Mutating a minibinder against a bacterial antitoxin domain

The target is a protein from Betaproteobacteria that contains an antitoxin Xre/MbcA/ParS-like toxin-binding domain. Its binding site is built from helices and loops, and mixes hydrophobic side chains with charged ones.

Target sequence: MVGSELIVQRVEGKLAKKHSIRAQAEADLLRLIEKIIQESGDAESFNASAWLKRWLAAPNPALNAATPNSYMGTKEGRSLVAGLLEKMQSGAFA

Starting binder, 85 residues: NEEKEREIYEIFQAIFQFLTKKLQKRSNFLIKILEKIVKKSPNLSKKEKEKILKYLKKKIKDKVFLIQLRMIDYFQKEFEKIAKQ

Here is the predicted structure of the unmutated complex.
């Protein structure tokens, strides 16, 4: 019986929720990029999904060469990553 | 080796940052020219001038964003080619 099984089920539930939240945040980033590309008039020439996967996985100068993926596990990290893309859109580069 | 890859990464980062700064500077200059042209239009109302400028600024910023995405993609691919040698 069964207390350790309940603890394992609770941990697995928390991990599944974290993966779902991260997946939704990635989808939100993709929607931002696709909207901007659509409004630019060049949507047919650019694969936003492939770009985003590569961008999230690559060292980023604004993150001191850490990857955006390494920040996606926390709410604050997801906001930071979204902010990088929003700064590109606004033209607010340092 | 890792030291060599770090040096290559720093070179590409410096080139990308230089090109990004130039792109932003040129887009800001274009916006200033457009502001002067629109403000000098004799047959547009103040509201019409504001609407046209807002539209043009948005279009320029959207194009700059796309150019930046394409530059990032290009430099990431080039870094990977050289780092894997």
């Amino acid at each position: 019986m069964v207390g350790s099984e309940l603890i394992v089920q609770r941990v697995e539930g928390k991990l599944a929720k974290k993966h779902s939240i991260r997946a939704q945040a990635e989808a939100d980033l993709l929607r931002l990029i696709e909207k901007i590309i659509q409004e630019s008039g060049d949507a047919e020439s650019f694969n936003a999904s492939a770009w985003l996967k590569r961008w999230l996985a690559a060292p980023n100068p604004a993150l001191n060469a850490a990857t955006p993926n390494s920040y996606m596990g926390t709410k604050e990290g997801r906001s930071l990553v979204a902010g990088l893309l929003e700064k590109m859109q606004s033209g607010a580069f340092a | 080796n890792e030291e060599k890859e770090r040096e290559i990464y720093e070179i590409f980062q410096a080139i990308f940052q230089f090109l990004t700064k130039k792109l932003q500077k040129r887009s800001n200059f274009l916006i200033k020219i457009l502001e002067k042209i629109v403000k000098k239009s004799p047959n547009l109302s103040k509201k019409e001038k504001e609407k046209i400028l807002k539209y043009l600024k948005k279009k320029i910023k959207d194009k700059v964003f796309l150019i930046q995405l394409r530059m990032i993609d290009y430099f990431q691919k080039e870094f990977e080619k050289i780092a894997k040698q």

Every structure here, and every gain, loss or tie in binding, is computed rather than measured.

At the start, the binder's first helix lies against target loops near Pro59 and Gly91. Its second helix sets Phe65, Leu66, Leu69 and Ile72 on a surface that includes the target's Ile36, Phe46, Trp51 and Met88. All mutations are in the binder. Each mutant is made from and compared with the reference, meaning the best design so far.

The Y9W, T20R, K21W, F65Y mutant is predicted to bind about as well as the starting design. Binder Trp9 extends onto the target's Asn60 and Pro61, and the hydroxyl of binder Tyr65 hydrogen bonds to the backbone of target Leu85. The new arginine stays on target Phe93, while binder Trp21 finds no steady partner. Added contacts need not mean a better design, and the mutations are dropped.

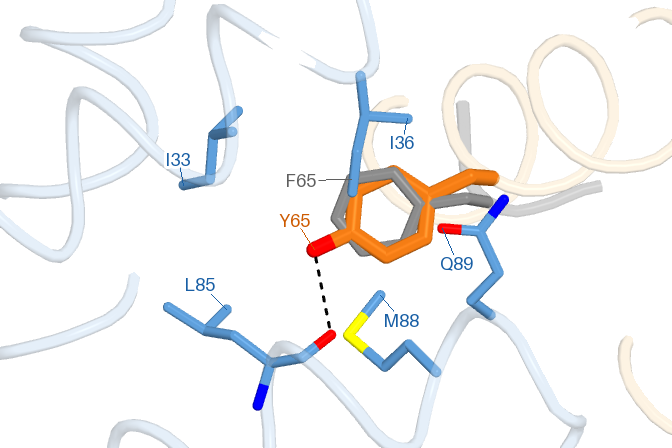
F65Y near target Ile36, Leu85, Met88 and Gln89, with the old side chain in gray, the new in orange and target residues in blue. Dashes in these pictures mark polar contacts in a single prediction; a bond that most other predictions lack is treated as absent in the text.

The short version for Y9I, Q68V, L69V and D73T: likely much worse binding. The binder can no longer be placed reliably. The set shortens binder Leu69, which rests on target Phe46 and Trp51, and removes binder Asp73, which pairs with target Arg54. Either could matter, but no single mutation can be blamed. None is kept.

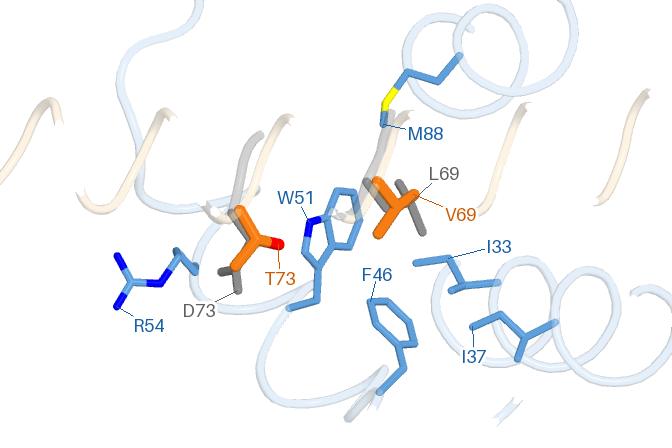
L69V and D73T near target Phe46, Trp51 and Arg54.

Judged against the reference, I72A greatly diminishes predicted binding, again leaving no trustworthy arrangement of the complex. Binder Ile72 sits among the target's Trp51, Trp55 and Met88, and a lone methyl group probably offers too little in its place. The starting design remains the reference.

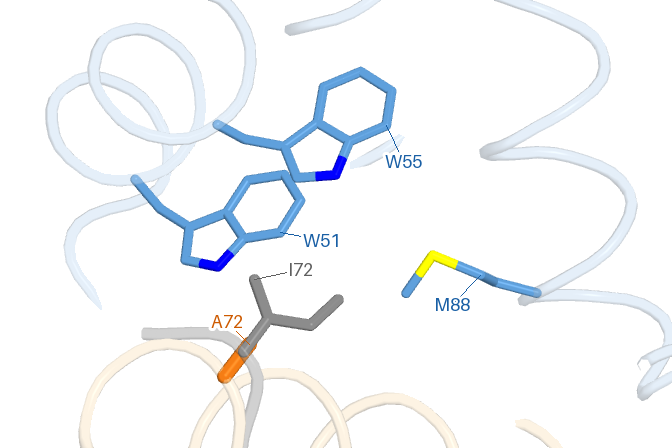
I72A laid onto the reference's pose, with target Trp51, Trp55 and Met88.

The model suggests that I72E leaves affinity higher than before. Glutamate trades isoleucine's hydrophobic contacts for a hydrogen bond to target Trp51 and a salt bridge with target Arg54. Tryptophan's ring NH and arginine's positive charge both suit a carboxylate, which may explain why this works where alanine does not. This mutant becomes the reference.

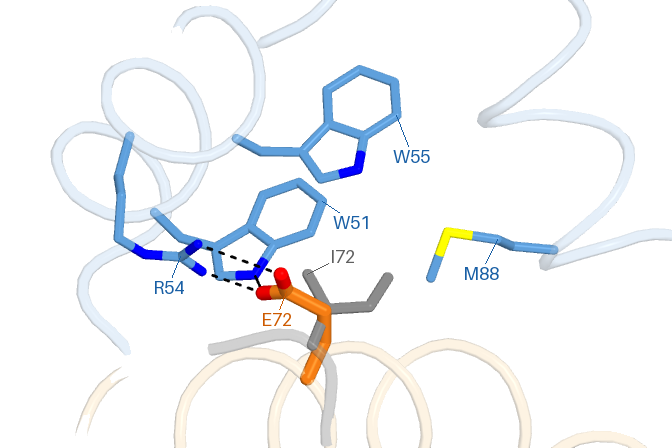
I72E near target Trp51, Arg54, Trp55 and Met88.

If D62A is introduced, binding is expected to improve. Binder Asp62 hydrogen bonds to target Gln89, but lies close to the negative charge of target Glu39. Alanine gives up that bond and nestles against the target's Ile36, Glu39 and Ser40. Relief of repulsion plausibly outweighs the loss, and D62A is carried forward.

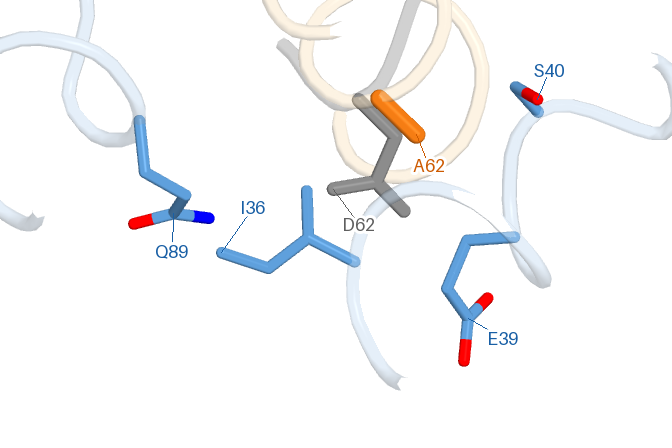
D62A near target Ile36, Glu39, Ser40 and Gln89.

Together, N28E, K58E, L69Y and E80V leave a far weaker predicted binder, with no dependable placement on the target. K58E turns a salt-bridge partner of target Glu39 into a like charge, and L69Y may crowd target Phe46 and Trp51. The other two positions have little or no contact, making them less likely causes. The set is discarded.

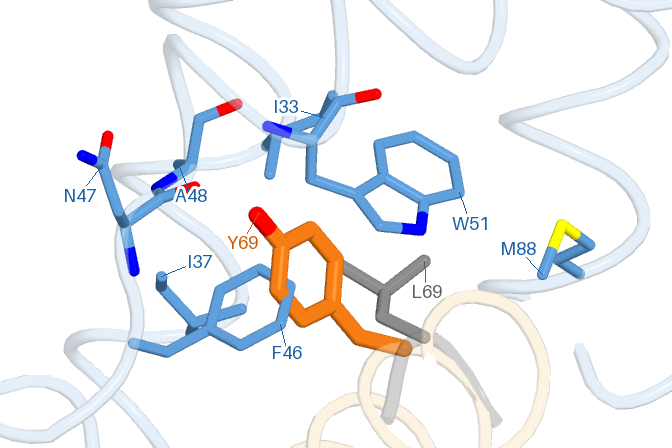
L69Y laid onto the reference's pose, with target Ile33, Ile37, Phe46 and Trp51.

The Q24N mutant's modelled binding parallels that of the reference. Both amides rest on target Gly91, so shortening the side chain seems to change little. The binder keeps Gln24.

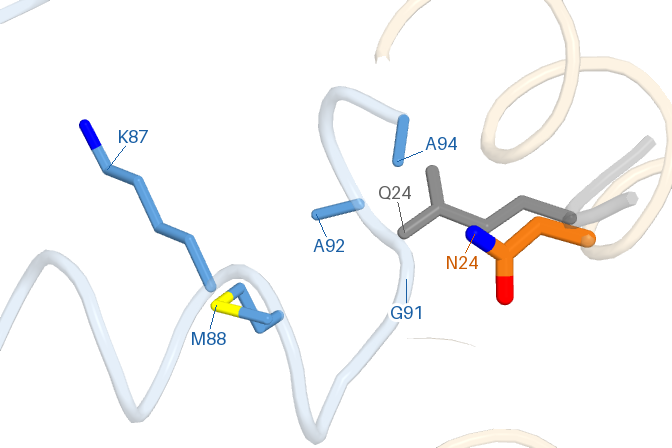
Q24N near target Met88, Gly91 and Ala94.

The short version for Y9W: likely better binding. Binder Tyr9 touches target Pro59 and hydrogen bonds to its backbone. Tryptophan loses that bond but spreads across the target's Pro59, Asn60, Pro61 and Ala65, and broad aromatic rings tend to sit well on prolines. In the first mutant, the accompanying mutations or the different background may have hidden this benefit. Y9W joins the reference.

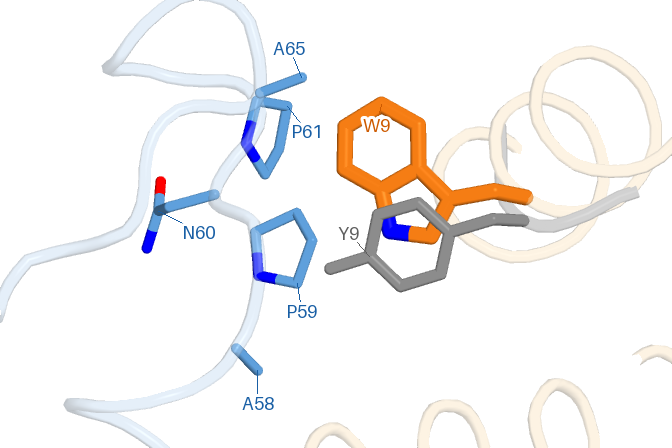
Y9W near target Pro59, Asn60, Pro61 and Ala65.

Judged against the reference, K4R with Q24H confers improved predicted binding. Binder His24 keeps the contact with target Gly91 and adds a hydrogen bond to the backbone of target Met88. Binder position 4 has no steady contact before or after, so histidine is the likelier contributor, though it is not tested alone. Both are kept.

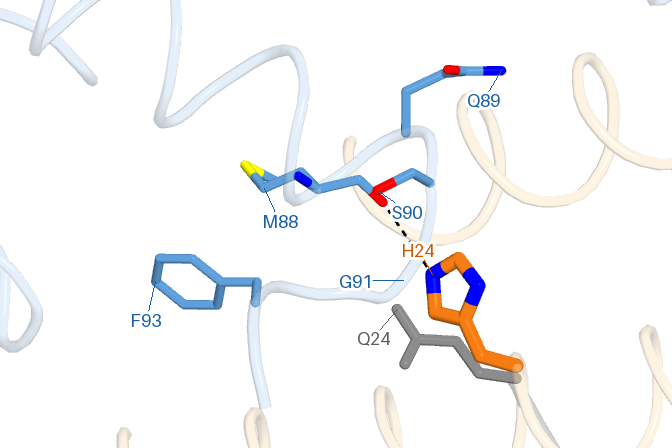
Q24H near target Met88, Gly91 and Phe93.

The model suggests that Q68H leaves affinity lower than before. Histidine gains contact with target Phe93 but loses glutamine's hydrogen bond to the backbone of target Met88. One helical turn away, binder Glu72 also loses its bonds to target Trp51 and Arg54, so part of the cost may be indirect. Gln68 stays.

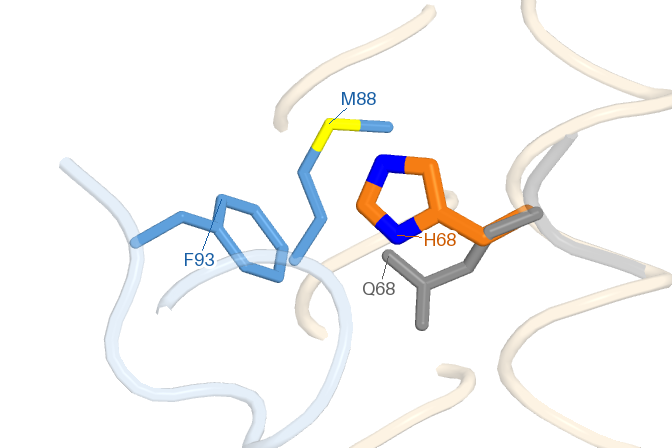
Q68H near target Met88 and Phe93.

If W9R and L66M are introduced, binding is expected to weaken sharply. Of the loop that tryptophan covers, binder Arg9 touches only target Pro59. Binder Met66 retains leucine's partners and adds target Ser40, while binder His24 loses its backbone hydrogen bond. The lost ring is a natural suspect, but the two mutations cannot be separated, and neither is kept.

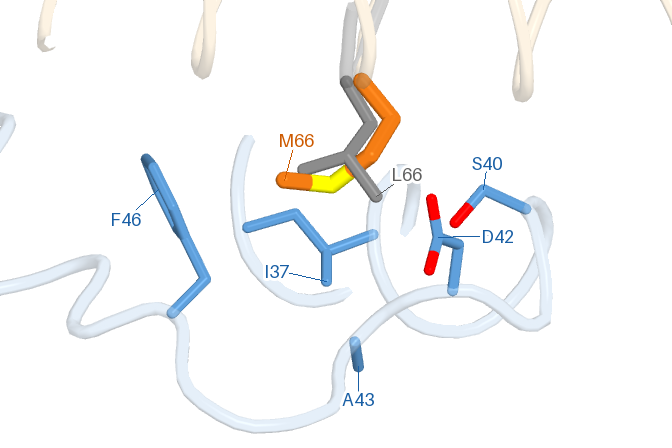
L66M near target Ile37, Ser40, Asp42 and Phe46.

L66I leaves the design a weaker binder in the prediction. Leucine reaches the target's Ile37, Asp42 and Phe46, whereas isoleucine reaches only Ile37, and neighbouring binder Phe65 slips off that residue. The two side chains are the same size, so branching next to the backbone probably gives a poorer fit. The reference retains Leu66.

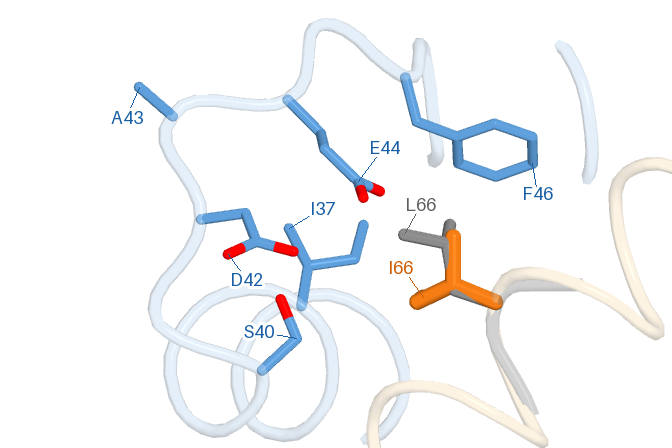
L66I near target Ile37, Asp42 and Phe46.

The F16E, S27K, K59R, E72V mutant outperforms the reference in computed binding. Binder Val72 stays against target Trp51 but gives up glutamate's hydrogen bond and salt bridge. Binder Glu16 has no steady partner, and binder Lys27 and Arg59 only graze the target. Although binder His24 gains contact with target Ala94, the contacts do not explain the improvement. All four mutations are carried forward, with no credit to any one.

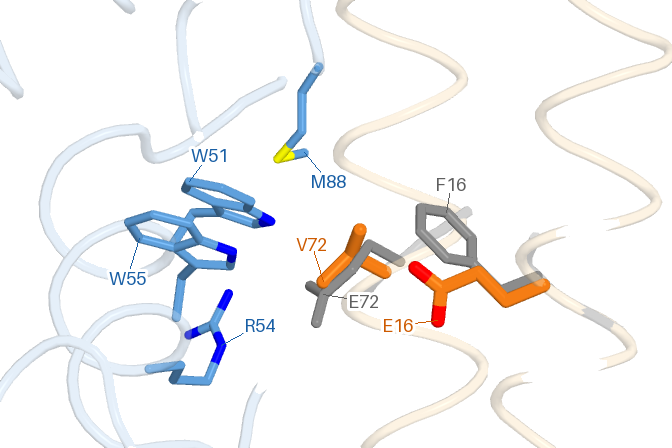
E72V and F16E, shown with target Trp51, Arg54, Trp55 and Met88.

The short version for E80K: likely no change in binding. Neither side chain engages the target steadily, which is presumably why even a charge reversal has so little effect. The reference stands.

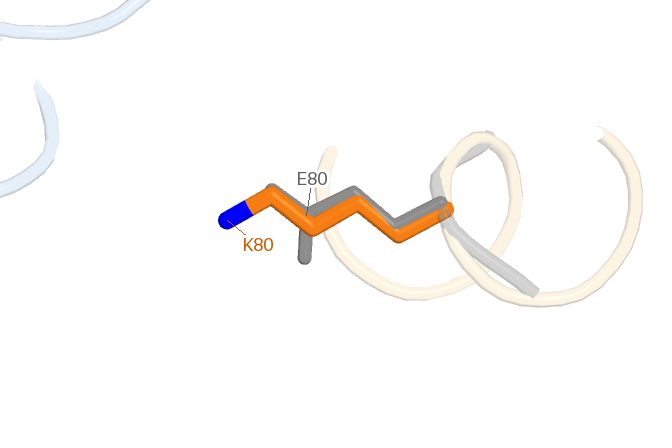
E80K, with no target residue close enough to be drawn.

Judged against the reference, L56E confers no clear change in predicted binding. Neither leucine nor glutamate has a lasting target contact here. Elsewhere, binder Lys27 bonds to the backbone of target Ser90 and binder Asp73 meets target Trp51, without evident benefit. The mutation is left out.

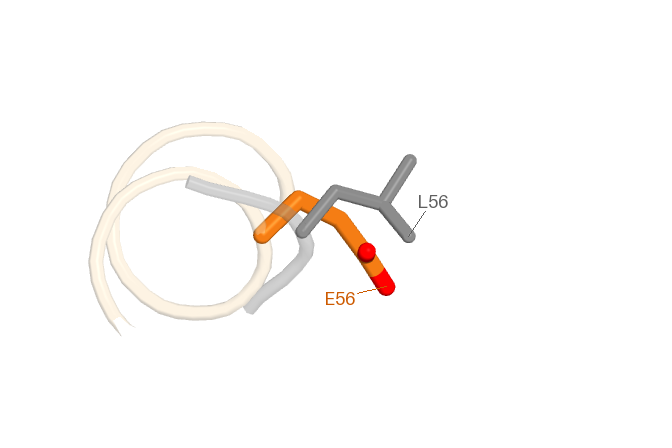
L56E, with no target residue near enough to appear.

The model suggests that Q68H, made in the current reference, leaves affinity about where it was. Histidine again exchanges the backbone bond to target Met88 for contact with target Phe93. This time the binder has no Glu72 interactions to lose, which may be why the same mutation is tolerated. It is not adopted.

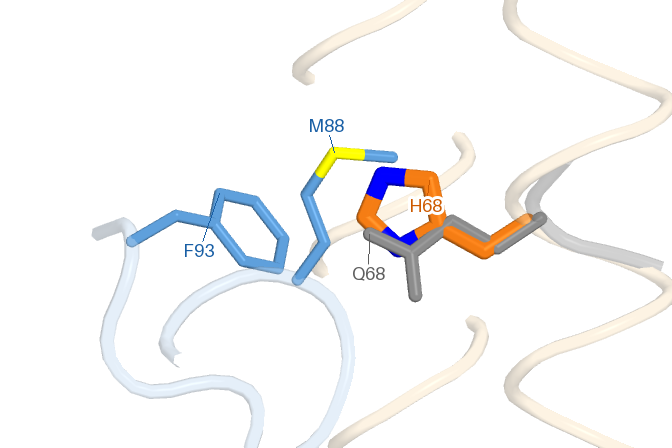
Q68H beside target Met88 and Phe93.

The best design therefore carries K4R, Y9W, F16E, Q24H, S27K, K59R, D62A and I72V, the last reached by way of glutamate. It is predicted to bind far better than the start, with a confidently modelled interface.

Final sequence: NEEREREIWEIFQAIEQFLTKKLHKRKNFLIKILEKIVKKSPNLSKKEKEKILKYLKKRIKAKVFLIQLRMVDYFQKEFEKIAKQ

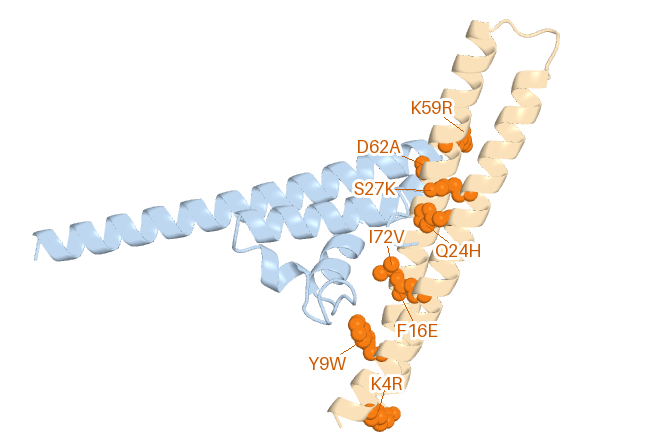
The whole final complex, with the target in pale blue, the binder in pale orange and side chains that differ from the start as orange spheres.

Against this target, the predictions favor a hydrophobic face on the binder's second helix, with Phe65, Leu66 and Leu69 covering the target's Ile36, Ile37, Phe46, Trp51 and Met88. Binder position 72 should engage target Trp51: glutamate improves on isoleucine, and valine serves in the best design, though it is never tested alone. A small neutral residue suits binder position 62. Around this face, the best design pairs binder Lys63 with target Asp42 and binder Asp73 with target Arg54, and bonds binder His24 and Gln68 to the backbone of target Met88. On the first helix, the predictions favor tryptophan at position 9, spread over the target's proline loop.

They disfavor a negative charge beside target Glu39 and, in the binder, alanine at 72, isoleucine at 66, and histidine at 68 when Glu72 is present. Replacing binder Leu69 or removing the aromatic ring at position 9 also looks risky, though that evidence comes only from mutants with several changes.